The binder covers a mixed surface on the XisI protein from Bacteroidota, where loops and the end of a strand lie among helices, and acidic side chains are interspersed with oily and aromatic ones. It is a 63-residue minibinder with two helices and a loop at either end.

Target sequence: MAEVKKYQDIILKVLEDYKGQFKKTSKDIQALIVADKENFHYQLMWLGWDGNRHIFTVITFLSIINGKIWVQQDSTEAGIANMLVEEGIPKSDIVLGYFPSDHRALTEFAAA

Starting binder: NDEDNGNGKLTKAKLRRLAKKRREQLEELFERMIQYYKDKGYSDEEAEAKAEEDFKADTPGIQ

Every structure and change in binding here is computed from predicted interfaces, not measured. All swaps are in the binder, and each step modifies the running best, initially the starting design.

Problem: Briefly, R22Q with L29F, and predicted binding?

Solution: They impair it severely. In the first helix, Arg22 had formed a salt bridge with target Asp74, and Leu29 had rested against target Phe99, Leu106 and Thr107. The variant has no reliable pose, so neither swap can be singled out. Both are dropped.

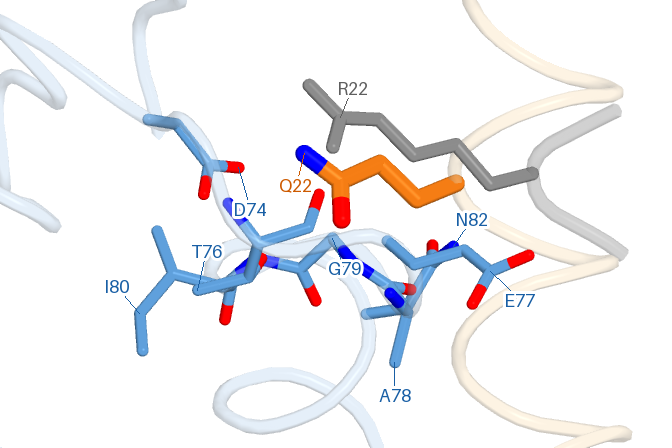
R22Q overlaid on the earlier pose near target Asp74, Thr76 and Glu77, with the old side chain gray, the new one orange and target residues blue. Here and below, any dashes link polar atoms that lie close in one sampled model; the text goes by what most predictions agree on, which may be fewer bonds.

Problem: Which direction does predicted binding move with R22Q, M33L and G61H?

Solution: Upward, making this the running best. Gln22 gives up the salt bridge but hydrogen-bonds to the target backbone at Thr76 and Glu77. Farther along the helix, Leu33 keeps methionine's contacts with target His103 and Leu106. In the tail, His61 adds a side chain against target Asp74 and Ser75. Any of these could contribute.

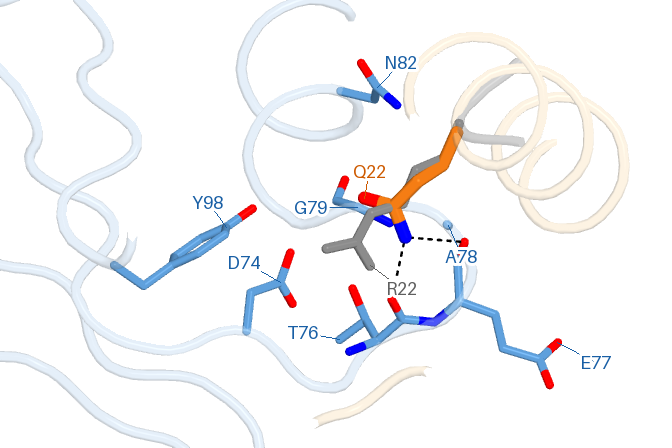
R22Q beside target Asp74, Thr76, Glu77 and Ala78.

Problem: Does the L18S, Q22N variant enhance predicted binding?

Solution: No, it reduces it greatly. Leu18, in the first helix, had nestled among target Ala78, Asn82, Met83 and Glu86, whereas small, polar serine reaches only Ala78. The shorter Asn22 loses the bond to target Thr76. Both probably leave this region underfilled, and neither stays.

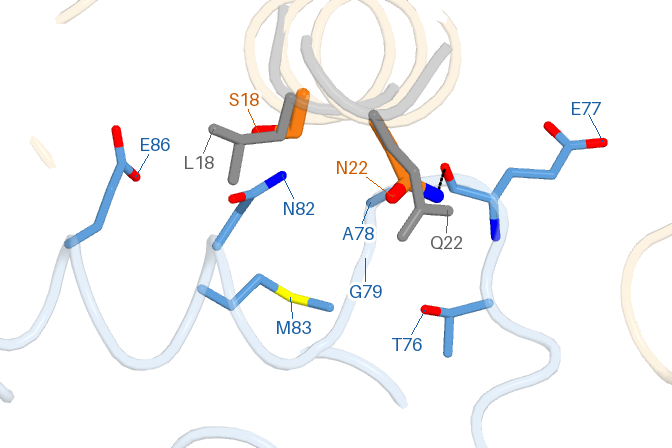
Q22N and L18S with target Thr76, Glu77, Ala78 and Met83.

Problem: What do K9E, K12D and Q22L do to predicted binding?

Solution: They impair it and are discarded. The charge reversals, around the start of the first helix, involve little direct contact. Leu22 still touches target Ala78, but its hydrocarbon side chain cannot replace glutamine's bonds to the target backbone, a plausible cost.

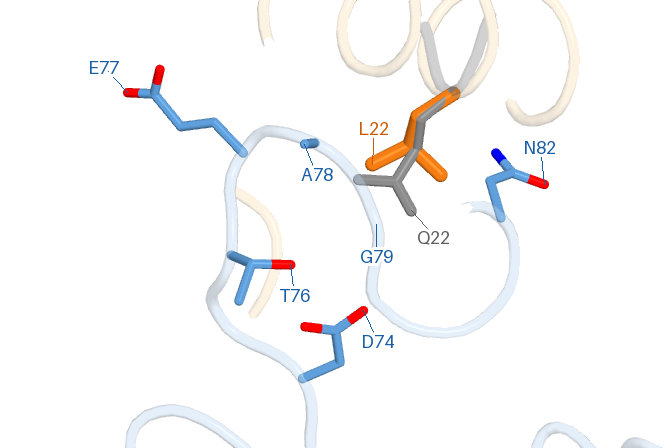
Q22L near target Thr76, Glu77 and Ala78.

Problem: Which way does predicted binding go with L29A and D54N?

Solution: Sharply downward, so the running best stands. Alanine is too short to reach target Phe99 and Leu106, likely sacrificing hydrophobic burial. In the second helix, Asn54 still touches target His103 but loses aspartate's hydrogen bond to it.

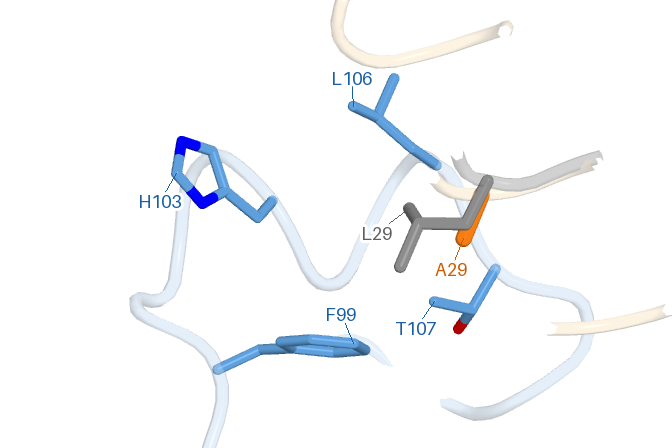
L29A facing target Phe99, His103 and Leu106.

Problem: Does the Y36M, D39N variant strengthen predicted binding?

Solution: Yes, and it becomes the running best. Late in the first helix, Met36 loses tyrosine's hydrogen bond to target Asp102 and only grazes target His103 and Leu106. Position 39 makes no lasting contact before or after. The contacts do not explain the gain.

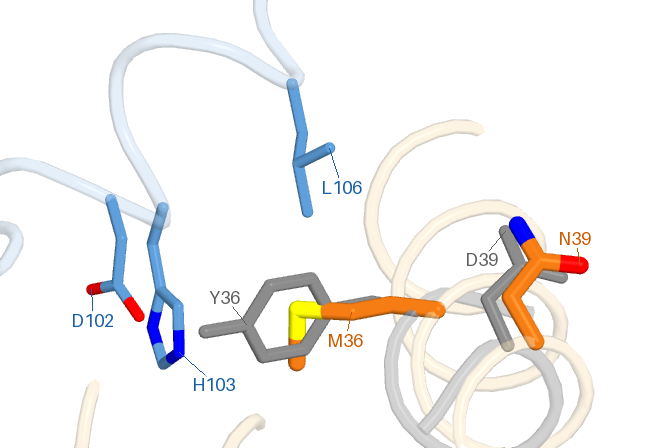
Y36M and D39N with target Asp102, His103 and Leu106.

Problem: Briefly, L10M with Q25H, and predicted binding?

Solution: They impair it and are set aside. In the leading loop, Met10 keeps leucine's contacts with target Asp17 and Met83 but loses Tyr18. Mid-helix, His25 lacks glutamine's hydrogen bond to target Asn82. Binder Gln22 also lets go of the target backbone, so several losses may add up.

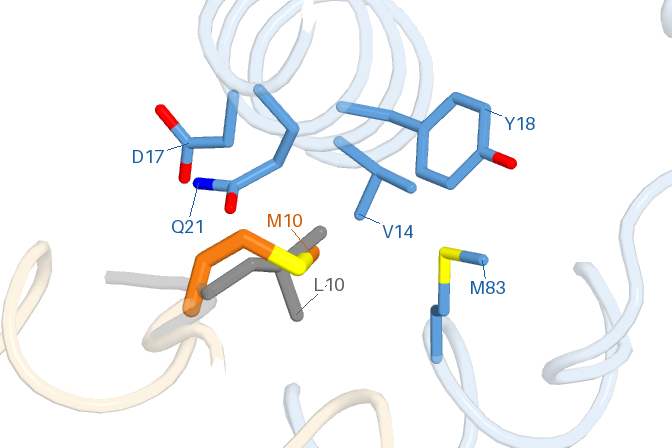
L10M near target Asp17, Tyr18 and Met83.

Problem: Where does predicted binding move with L29F and P60R?

Solution: Upward, and both swaps join the running best. Leucine had been touching target Phe99 and Leu106, and the broader Phe29 ring also reaches His103 and Thr107. Position 60, in the tail, has no stable contact either way. Fuller packing is a plausible reason, though unproven. R22Q and L29F, which fared poorly together in the first step, now coexist, so context evidently matters.

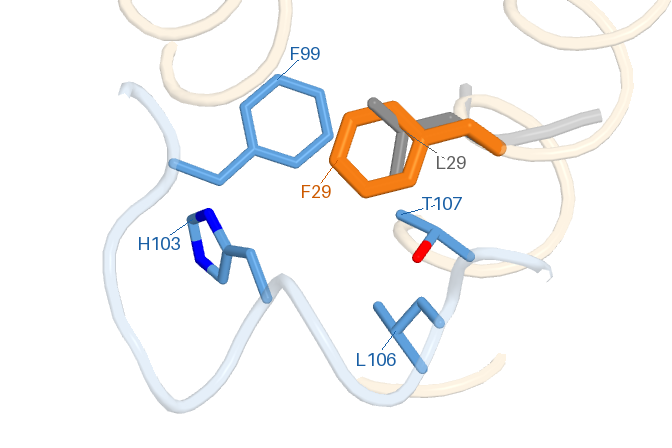
L29F among target Phe99, His103, Leu106 and Thr107.

Problem: Does the L10E, R32I, L33M variant enhance predicted binding?

Solution: No, it reduces it drastically, leaving no trustworthy pose, and is dropped. Glu10 would bring negative charge beside target Asp17. In the first helix, Ile32 cannot reproduce arginine's side-chain bond to the backbone of target Leu106, and Met33 undoes an earlier swap. Their separate effects are unknown.

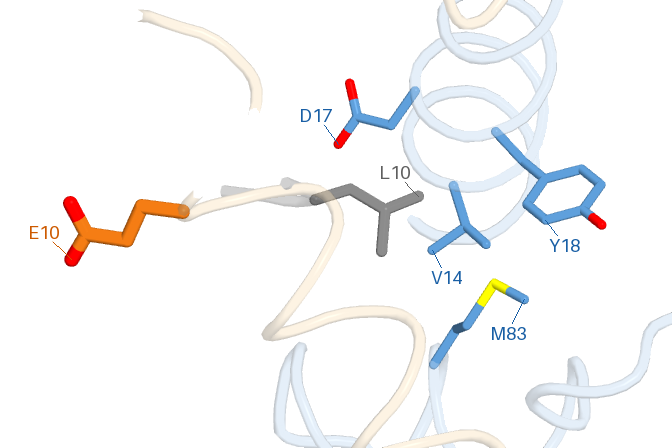
L10E overlaid on the earlier pose near target Asp17, Tyr18 and Met83.

Problem: How do L18T and D58K affect predicted binding?

Solution: They impair it heavily and are abandoned. No dependable pose emerges. Threonine, like serine, probably fills Leu18's niche poorly, while lysine reverses the charge of Asp58, a second-helix residue that had hydrogen-bonded to target His103.

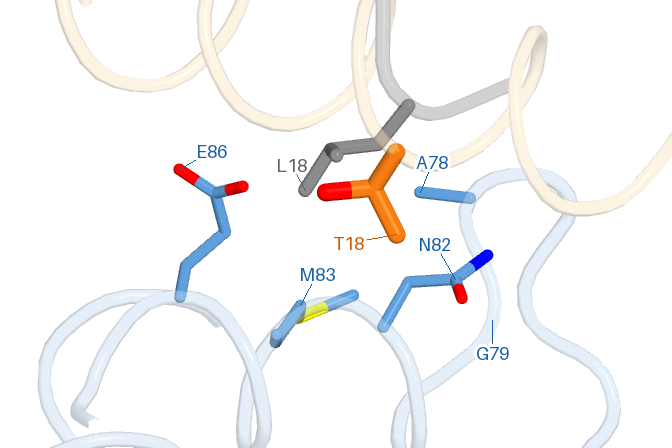
L18T overlaid on the earlier pose near target Ala78, Asn82, Met83 and Glu86.

Problem: Which direction does predicted binding take with K12P and A57E?

Solution: Upward, giving a new running best. Pro12 only brushes target Gln21, as lysine did, and position 57 in the second helix still lacks a lasting contact. Proline might steady the start of the first helix, but the contacts offer no explanation.

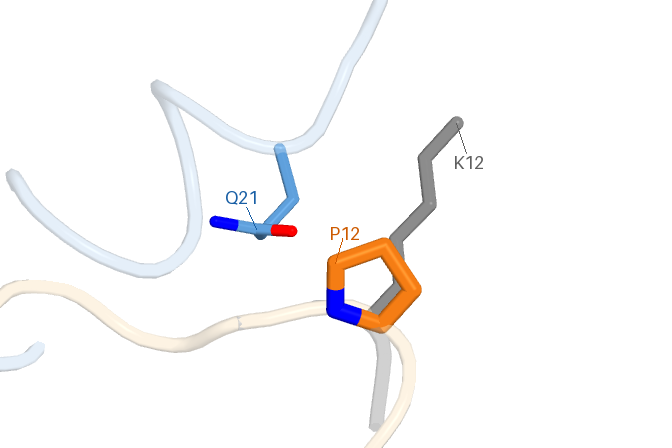
K12P beside target Gln21.

Problem: Does the K21T, Q22L variant improve predicted binding?

Solution: No, it reduces it, and neither swap is kept. Thr21, in the first helix, removes a positive charge near target Lys91, which ought to ease repulsion. Yet Leu22 again forfeits the bonds to target Thr76 and Glu77, suggesting that this spot prefers a hydrogen-bond donor.

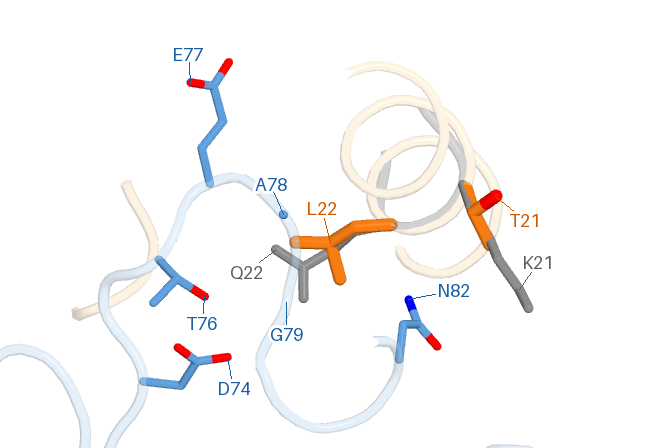
Q22L and K21T with target Thr76, Glu77 and Asn82.

Problem: Briefly, L10V, D58F and H61L, and predicted binding?

Solution: They impair it badly and are dropped. Valine has less reach than Leu10, while the nonpolar replacements cannot make the bonds from Asp58 to target His103 and from His61 to its current partner, target Gln73. With no convincing pose, these remain possible causes only.

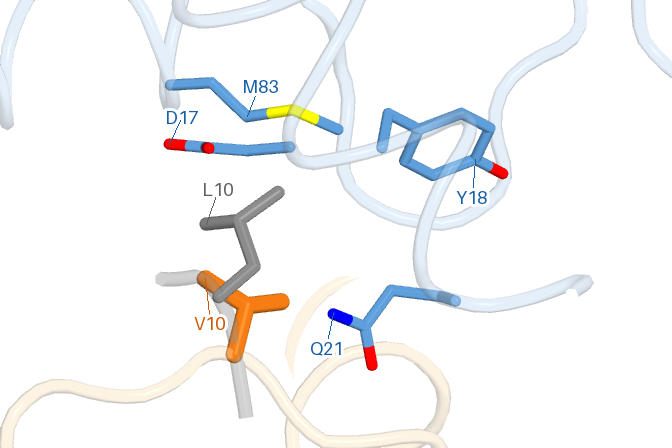
L10V overlaid on the earlier pose near target Asp17, Tyr18 and Met83.

Problem: Which way does predicted binding shift with D4K and H61M?

Solution: Downward, so the running best holds. Lys4, in the leading loop, removes a like charge near target Glu86 but finds no partner. Met61 touches target Gln73 without histidine's hydrogen bond, and binder Gln22 and Gln63 lose their bonds to the target backbone. Those losses may outweigh the relief.

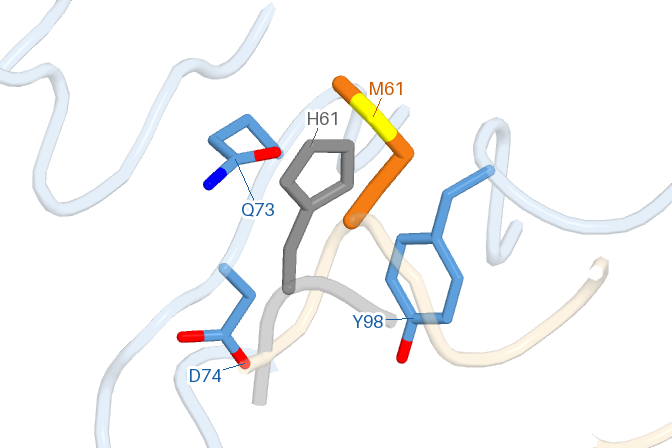
H61M near target Gln73, Asp74 and Tyr98.

Problem: Does the T11V, L33M variant enhance predicted binding?

Solution: No, it reduces it greatly and is discarded. Val11 loses threonine's faint contact with target Gln21, and neighboring Leu10 comes away from target Asp17, Tyr18 and Gln21. Met33 keeps target Leu106 but loses His103. Threonine often caps a helix, so replacing it may unsettle the Leu10 anchor.

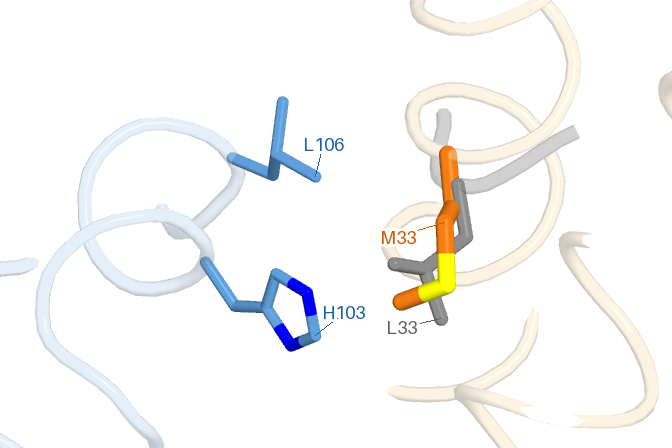
L33M beside target His103 and Leu106.

Problem: What happens to predicted binding with L10N, Q22N and D58M?

Solution: It falls steeply, and none is retained. Polar Asn10 loses target Tyr18 and Met83, and Asn22 again misses target Thr76. Met58 lies against target Phe99, Pro100 and His103, but without the hydrogen bond. Its extra packing apparently cannot cover the losses.

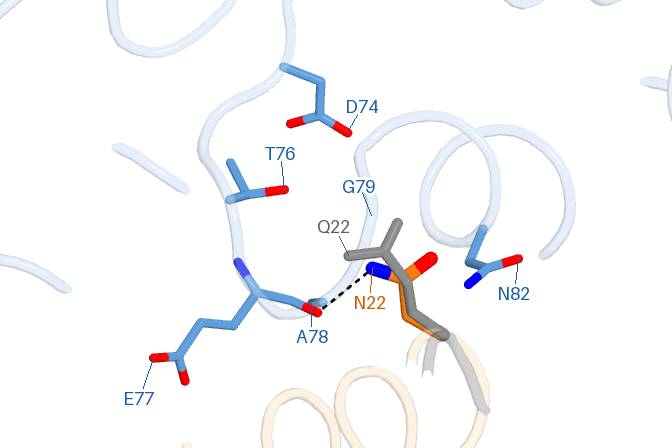
Q22N near target Thr76, Glu77 and Ala78.

Problem: Which direction does predicted binding move with L18F and F29V?

Solution: Downward, leaving the running best unchanged. Phe18 touches the same target residues as leucine, whereas the smaller Val29 loses target His103 and Leu106. That points toward position 29, although a poorer fit at 18 is also possible.

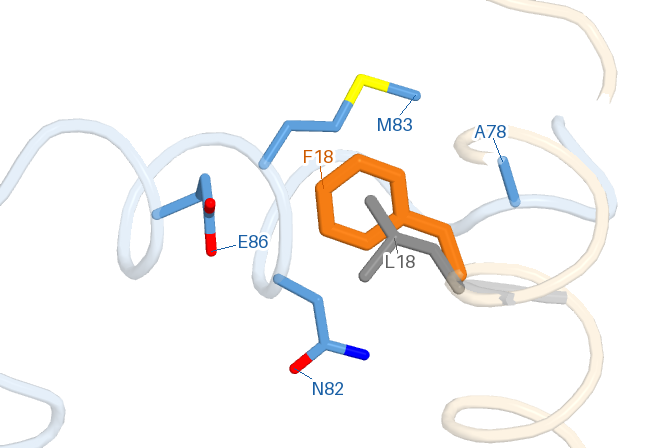
L18F among target Ala78, Asn82, Met83 and Glu86.

The best design overall comes from the eleventh step. It carries K12P, R22Q, L29F, M33L, Y36M, D39N, A57E, P60R and G61H, has a confidently modelled interface, and is predicted to bind far better than the start.

Final binder: NDEDNGNGKLTPAKLRRLAKKQREQLEEFFERLIQMYKNKGYSDEEAEAKAEEDFKEDTRHIQ

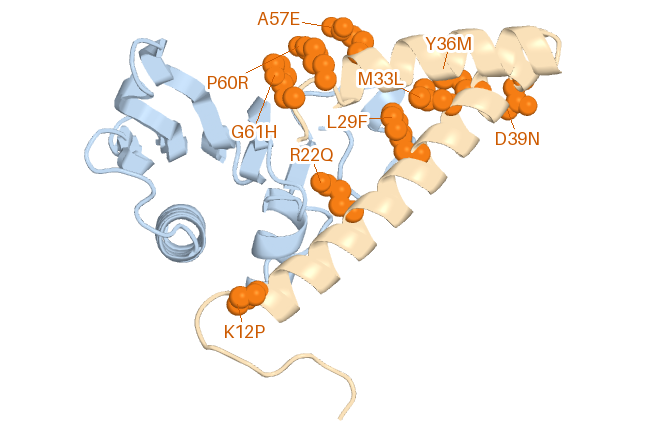
The final complex, with the target pale blue, the binder pale orange and side chains that differ from the start as orange spheres.

Since swaps always came in groups, what this target wants is inferred from patterns. The predictions favor substantial hydrophobic side chains at three sites: binder Leu10 against target Tyr18 and Met83, Leu18 against target Ala78 and Met83, and Phe29 with Leu33 against the patch formed by target Phe99, His103 and Leu106.

Around these, they favor polar side chains with enough reach to hydrogen-bond: binder Gln22 to the target backbone at Thr76 and Glu77, Gln25 to target Asn82, Arg32 to the target backbone at Leu106, Asp54 and Asp58 to target His103, and His61 to target Gln73. They argue against small or polar residues at binder positions 10 and 18, shrinking position 29, shortening Gln22, and trading those hydrogen bonds for purely oily contact.